The binder covers a patch on a putative sterol carrier protein from the TACK group where helices expose methionine, phenylalanine and branched hydrophobic side chains, bordered by loops and charged residues. It is a 74-residue minibinder, and each of its four helices reaches this surface at the start. Every structure and binding outcome here is computed, and none has been measured.

Target sequence: MDFELLRKTFLEVVEKAKAKIGDEMKTWNRAFQFILDDGTEFYVEIKNGEVTVQQGRHPSPVATLSTDSNTLEKILQGELDAMAAFIRGKMKITGNVLETIKLRKILEAAKD

Starting binder: MTEEERRLLLIVGYSAVIIFIEQNGGSNLARLDRLKRRVSRRFTDEEFQRARPYFSRYSVAEVRRLGLSFEEFQ

Each mutant is built on the current lead, the best design so far, and compared with it. All mutations are in the binder, and residues numbered 78 or higher belong to the target.

The first mutant combines R52→L and F55→L in helix 3. R52 forms salt bridges with target D81 and E108 and a hydrogen bond to the L107 backbone, while F55 rests against M83 and R104. If both mutations are made, the binder is predicted to bind far worse. No reliable binding mode emerges. Leucine offers neither arginine's charge nor phenylalanine's broad ring, and either loss could be responsible.

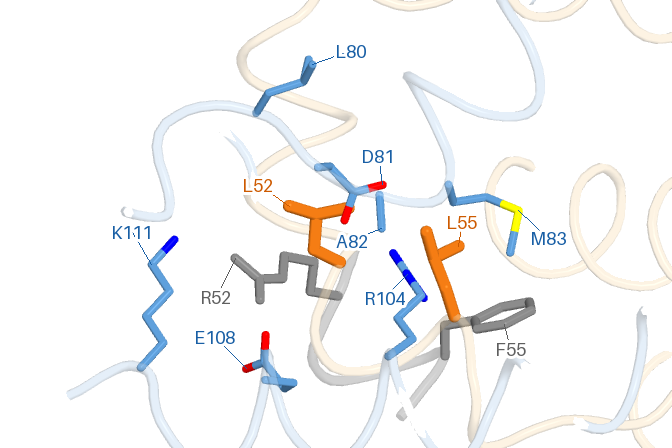
R52→L and F55→L are overlaid on the earlier pose near target D81, M83, R104 and E108, with old side chains gray, new ones orange and target residues blue. Throughout, dashed lines are the polar contacts of just the one model drawn; the description keeps to bonds found in a majority of the models.

S56→K lengthens a loop residue that lies against target E108. Incorporating it is expected to reduce affinity. The lysine touches E108 without forming a salt bridge, and binder R52 loses its bridge to D81. Placing opposite charges close together does not guarantee a pair, and the added charge may disturb the nearby arginine.

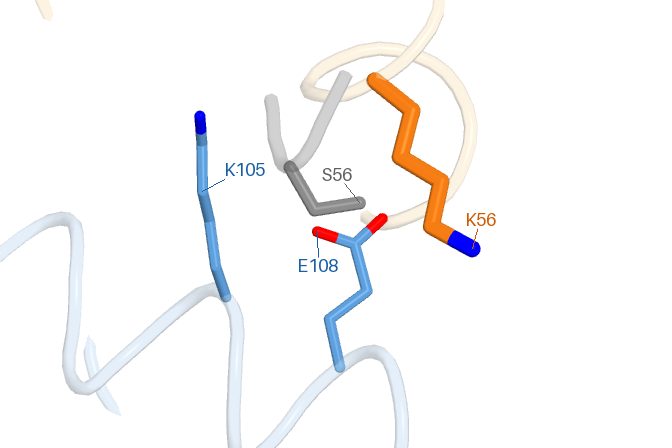
S56→K is shown with target K105 and E108.

I19→R changes a helix 1 residue nestled among target M83, V97 and L98. Once it is introduced, the modelled interaction weakens greatly. The binder can no longer be placed with confidence, probably because a long, charged side chain gives up water here and finds no partner among these nonpolar groups.

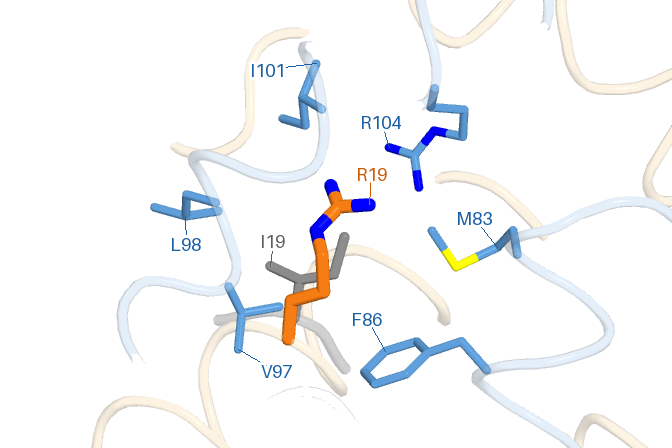
I19→R is shown with target M83, F86, V97 and L98.

I19→N puts a small, neutral amide at that same contact with M83, V97 and L98. Carrying it, the binder is predicted to bind far worse than the current lead. Again there is no dependable pose. Since a small polar residue fares as poorly as a large charged one, the likely requirement is hydrophobicity.

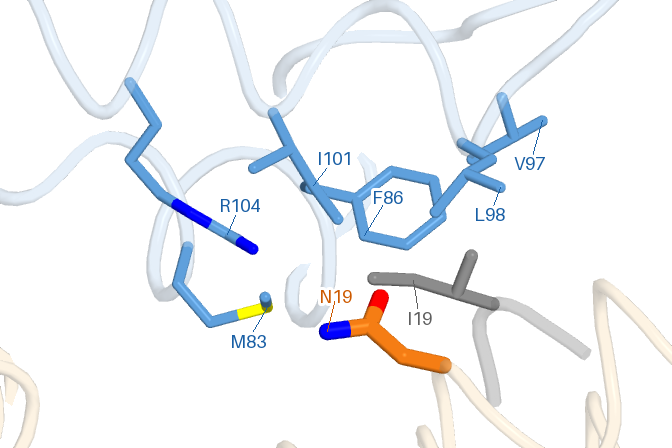
I19→N is shown with target M83, F86, V97 and L98.

S40→N alters a helix 2 serine that hydrogen-bonds to target R88 through both its backbone and its side chain. Against the current lead, the computed result is worse. The pose becomes uncertain, suggesting that the bulkier amide fits poorly where the binder's backbone comes so close to R88.

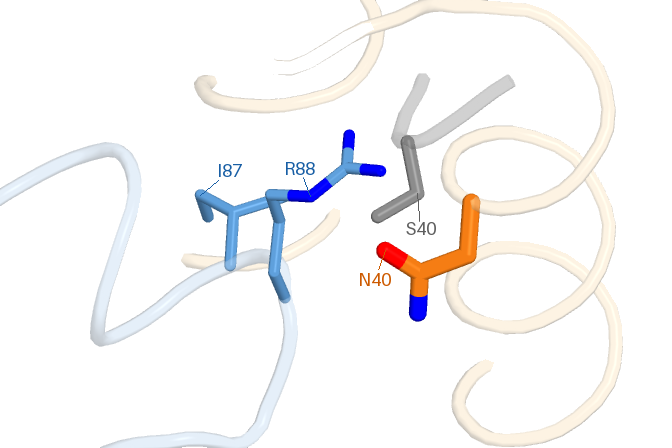
S40→N is shown beside target I87 and R88.

V63→Y replaces the helix 4 valine that leans on target I101. If this mutation is made, predicted binding is much poorer. No convincing complex forms in the model, perhaps because a tyrosine ring needs more room than this contact, or the binder's own fold, can provide.

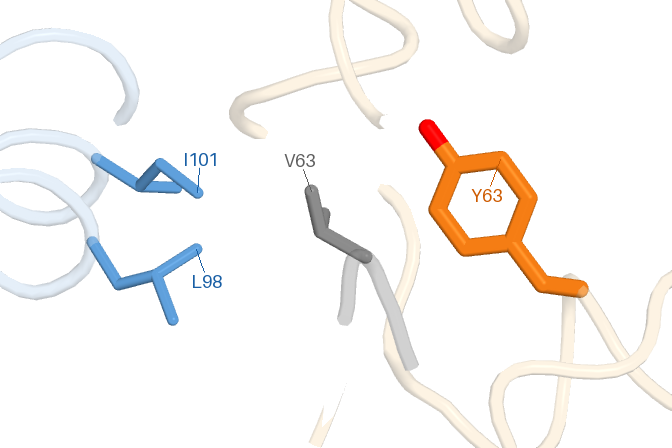
V63→Y is overlaid on the earlier pose beside target L98 and I101.

I19→L and E22→A come together in helix 1, where I19 touches target M83, V97 and L98, and E22 lies against F86 and V97. Incorporating the pair is predicted to boost affinity, and this mutant becomes the current lead. L19 contacts M83 and F86, while A22 keeps V97. Binder K36 now reaches F86 and I87, and Q23 gains a hydrogen bond to N96, although I18 leaves F86 and R52 loses its salt bridge to D81, which is evidently dispensable here. Keeping position 19 nonpolar while removing a charge from a hydrophobic patch plausibly helps, but neither mutation can be credited alone.

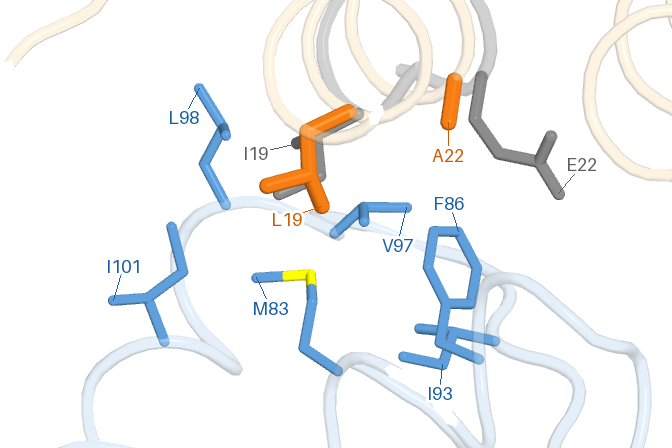
I19→L and E22→A are shown with target M83, F86, V97 and L98.

D45→Q and F48→I alter helix 3. D45 makes a salt bridge with target R88, and F48 covers A84, I87 and R88. Once both are introduced, the predicted interaction weakens sharply. The model settles on no trustworthy pose. Losing the charge pair, the aromatic surface or both probably loosens the hold around R88.

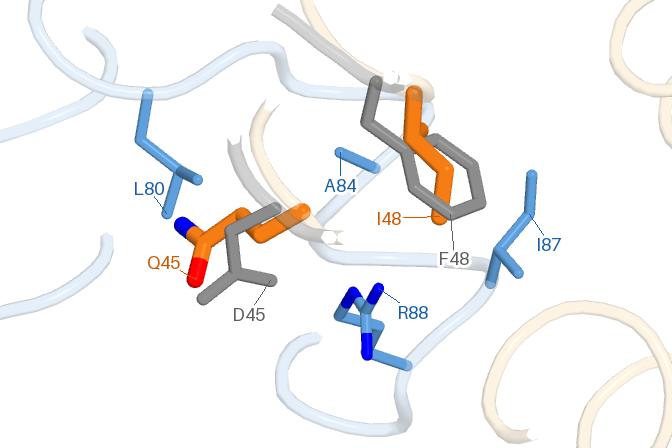
D45→Q and F48→I are shown with target A84, I87 and R88.

Q23→H replaces a helix 1 glutamine that hydrogen-bonds to target N96 and to the backbone of V97 and L98. Carrying it, the binder is predicted to bind far better, so H23 joins L19 and A22 in the current lead. The histidine itself makes no consistent target contact. Instead the binder shifts: Y14 now hydrogen-bonds to D81 and lies against D81 and M83, while S15 and L19 leave M83 and I18 leaves I87. Releasing the glutamine's bonds may let helix 1 settle into a better position. After such a shift, each residue's contacts need a fresh look.

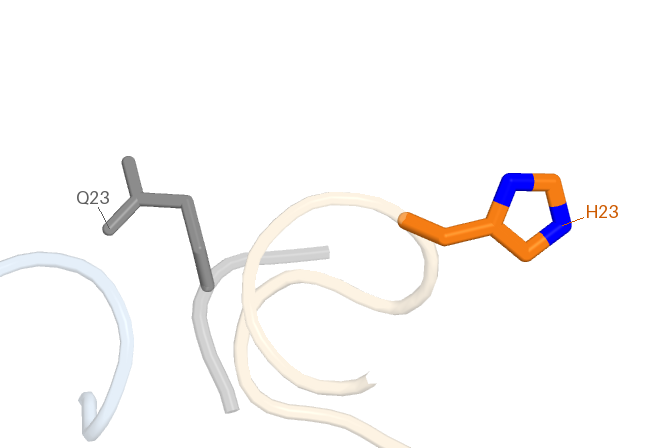
Q23→H is shown with the earlier binder overlaid on the mutant's pose, and no target residue near enough to draw.

K36→L is paired with S56→T. In helix 2, K36 lies along target F86 and I87 and hydrogen-bonds to the F86 backbone, whereas loop residue S56 only grazes E108. Compared with the current lead, the computed result is far worse. The binder's placement becomes unreliable. Leucine cannot supply lysine's hydrogen bond, which makes K36 the likelier cause, though a branched threonine could also strain the loop.

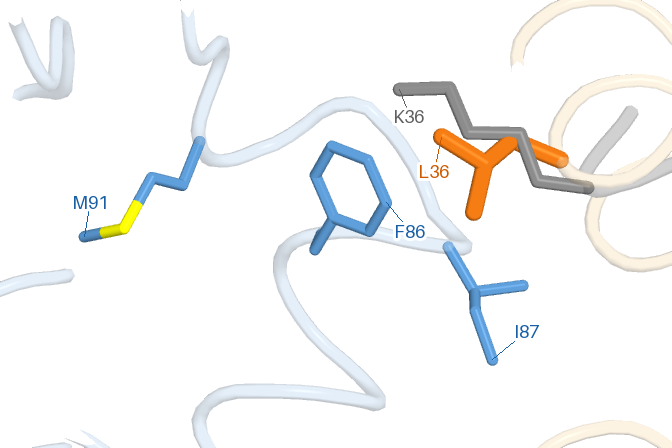
K36→L is overlaid on the earlier pose near target F86, I87 and M91.

F55→H changes a helix 3 ring that now rests on target D81. If this mutation is made, the binder is expected to bind far worse. H55 holds no lasting target contact. Binder Y14 stops packing against D81, though it gains a hydrogen bond to the A84 backbone, and R52 leaves L80. The larger, less polar phenyl ring seems to support the contacts around it.

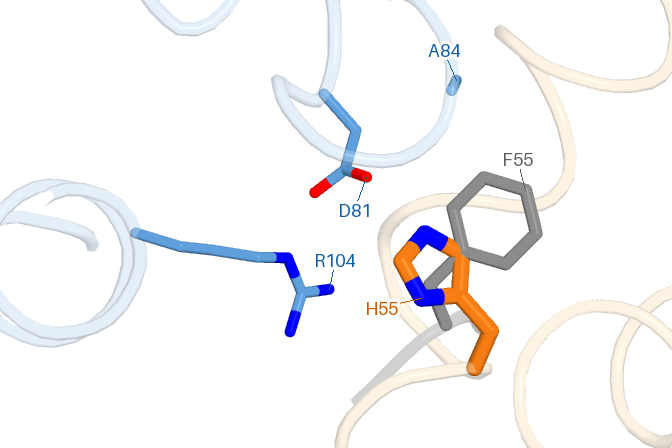
F55→H is shown with target D81, A84 and R104.

Another mutant combines S40→A with F55→H. S40 touches target I87 and hydrogen-bonds to R88, while F55 meets D81. Incorporating both is predicted to reduce affinity greatly. No clear pose remains. F55→H causes a large drop by itself, so this result says little about the alanine.

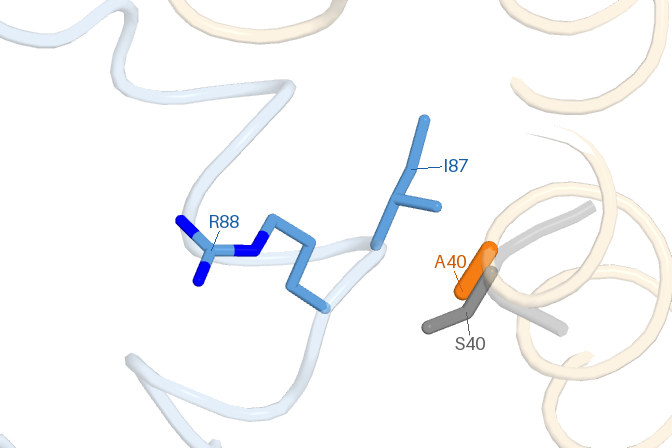
S40→A is shown beside target I87 and R88.

S40→A next accompanies F43→Y. Both original residues hydrogen-bond to target R88, S40 through its hydroxyl and backbone, and loop residue F43 through its backbone alone. Once the pair is introduced, the modelled interaction weakens. The backbone bonds survive, but the hydroxyl's bond is gone, as is the bond from binder R52 to the E79 backbone. These losses may explain the decline, although the tyrosine's share cannot be separated from the alanine's.

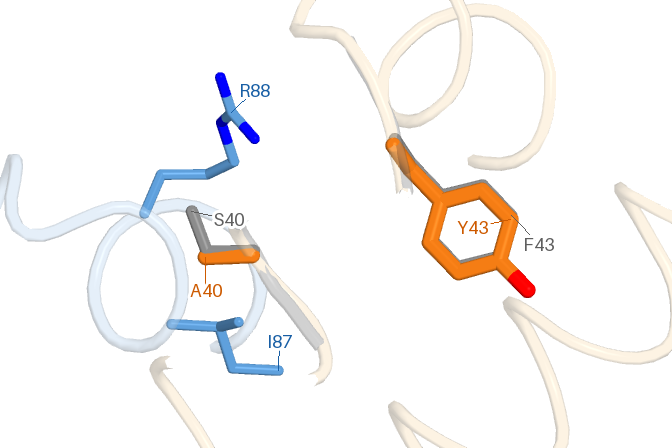
S40→A and F43→Y are shown with target I87 and R88.

Q49→N and F55→H both fall in helix 3, where Q49 hydrogen-bonds to the backbone of target E79 and F55 sits against D81. Carrying them, the binder is predicted to bind far worse than the current lead. The shorter N49 loses that bond and merely brushes L80. H55 does touch D81 this time, but binder R52 again leaves L80. The histidine could account for the drop, given its effect alone.

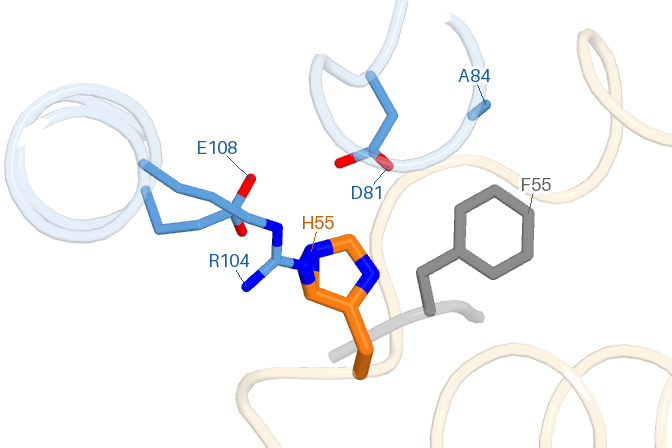
F55→H is shown with target D81, A84, R104 and E108.

F20→Q changes a helix 1 residue with no consistent target contact. Set against the current lead, its computed binding is worse. Q20 only skims L98, but the binder shifts. S15, I18 and L19 regain their earlier contacts with M83 and I87, while Y14 loses D81 and M83. This reverses changes seen with Q23→H, suggesting that F20 indirectly helps hold helix 1 in the preferred position.

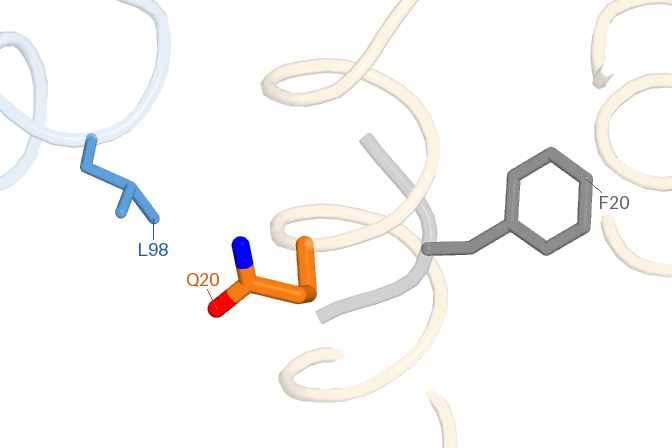
F20→Q is shown near target L98, with the earlier binder overlaid on the mutant's pose.

Y54→L replaces a helix 3 residue that likewise has no regular partner on the target. If it is made, the binder is predicted to bind worse. L54 finds no steady partner either, and the binder adopts a different pose. Contacts at this position do not explain the result.

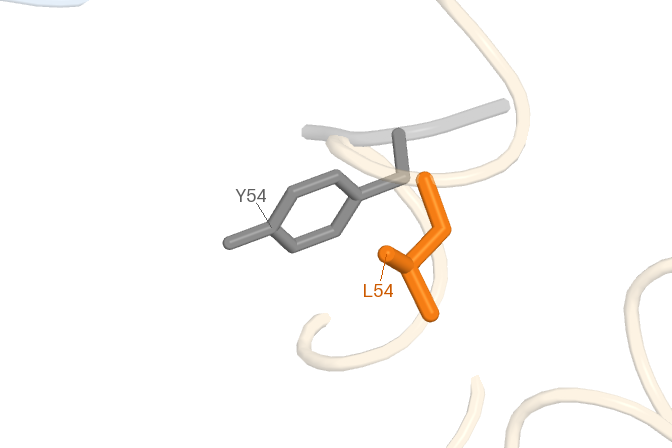
Y54→L is shown with the earlier binder overlaid on the mutant's pose, and no target residue near enough to draw.

S40→A and Q49→N together change the serine that bonds to target R88 and the glutamine that bonds to the E79 backbone. Incorporating them leaves predicted affinity about the same, and the current lead stays in place. A40 touches I87 but loses its bonds to R88, while N49 forms a new hydrogen bond to R88 and binder F55 gains contact with A84. The gains may offset the losses, with one position taking over another's partner.

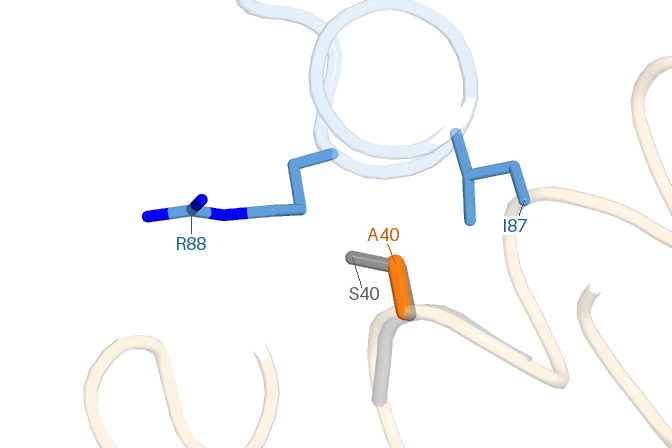
S40→A is shown beside target I87 and R88.

The best design overall carries I19→L, E22→A and Q23→H. It is predicted to bind far better than the starting binder, and its interface is modelled with confidence.

Final binder: MTEEERRLLLIVGYSAVILFIAHNGGSNLARLDRLKRRVSRRFTDEEFQRARPYFSRYSVAEVRRLGLSFEEFQ

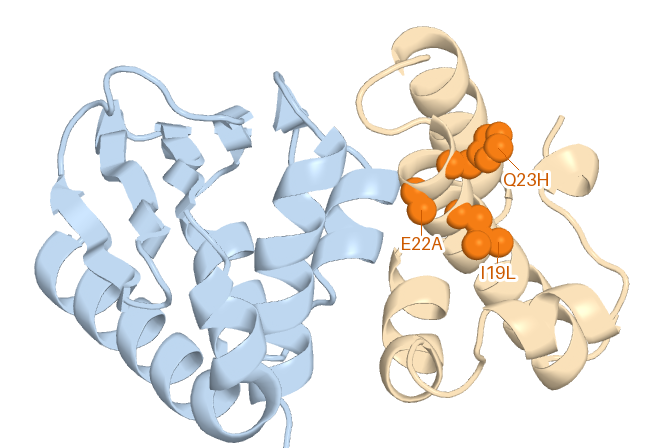
The whole final complex is shown with the target pale blue, the binder pale orange and the side chains that differ from the start as orange spheres.

The predictions favor a binder that covers this target's hydrophobic patch with nonpolar side chains and pairs with its polar border. Binder V17, V39 and F48 gather around target I87, L32 meets F86, I18 meets M83, and I21 covers V97, L98 and I101. Y14 and K36 serve both purposes, packing against the patch while hydrogen-bonding, Y14 to D81 and R104, and K36 to the F86 backbone. Several of these roles rest on the modelled structure alone, since the residues are never mutated.

Target R88 is the main polar anchor, met by an acidic residue at binder position 45, a small serine at 40 and the backbone at 43. Alanine at 40 appears tolerable when asparagine at 49 supplies another bond to R88. Otherwise, long polar side chains at 49 and 52 reach the target's loop backbone around E79.

The models also prefer phenylalanine at 55, leucine at 19 together with alanine at 22, and histidine over glutamine at 23. They favor keeping the aromatic residues at 20 and 54, even without steady target contacts. They disfavor polar or charged residues at 19, histidine at 55, asparagine at 40, lysine at 56 and tyrosine at 63, along with the paired mutations that remove K36, D45 and F48, or R52 and F55.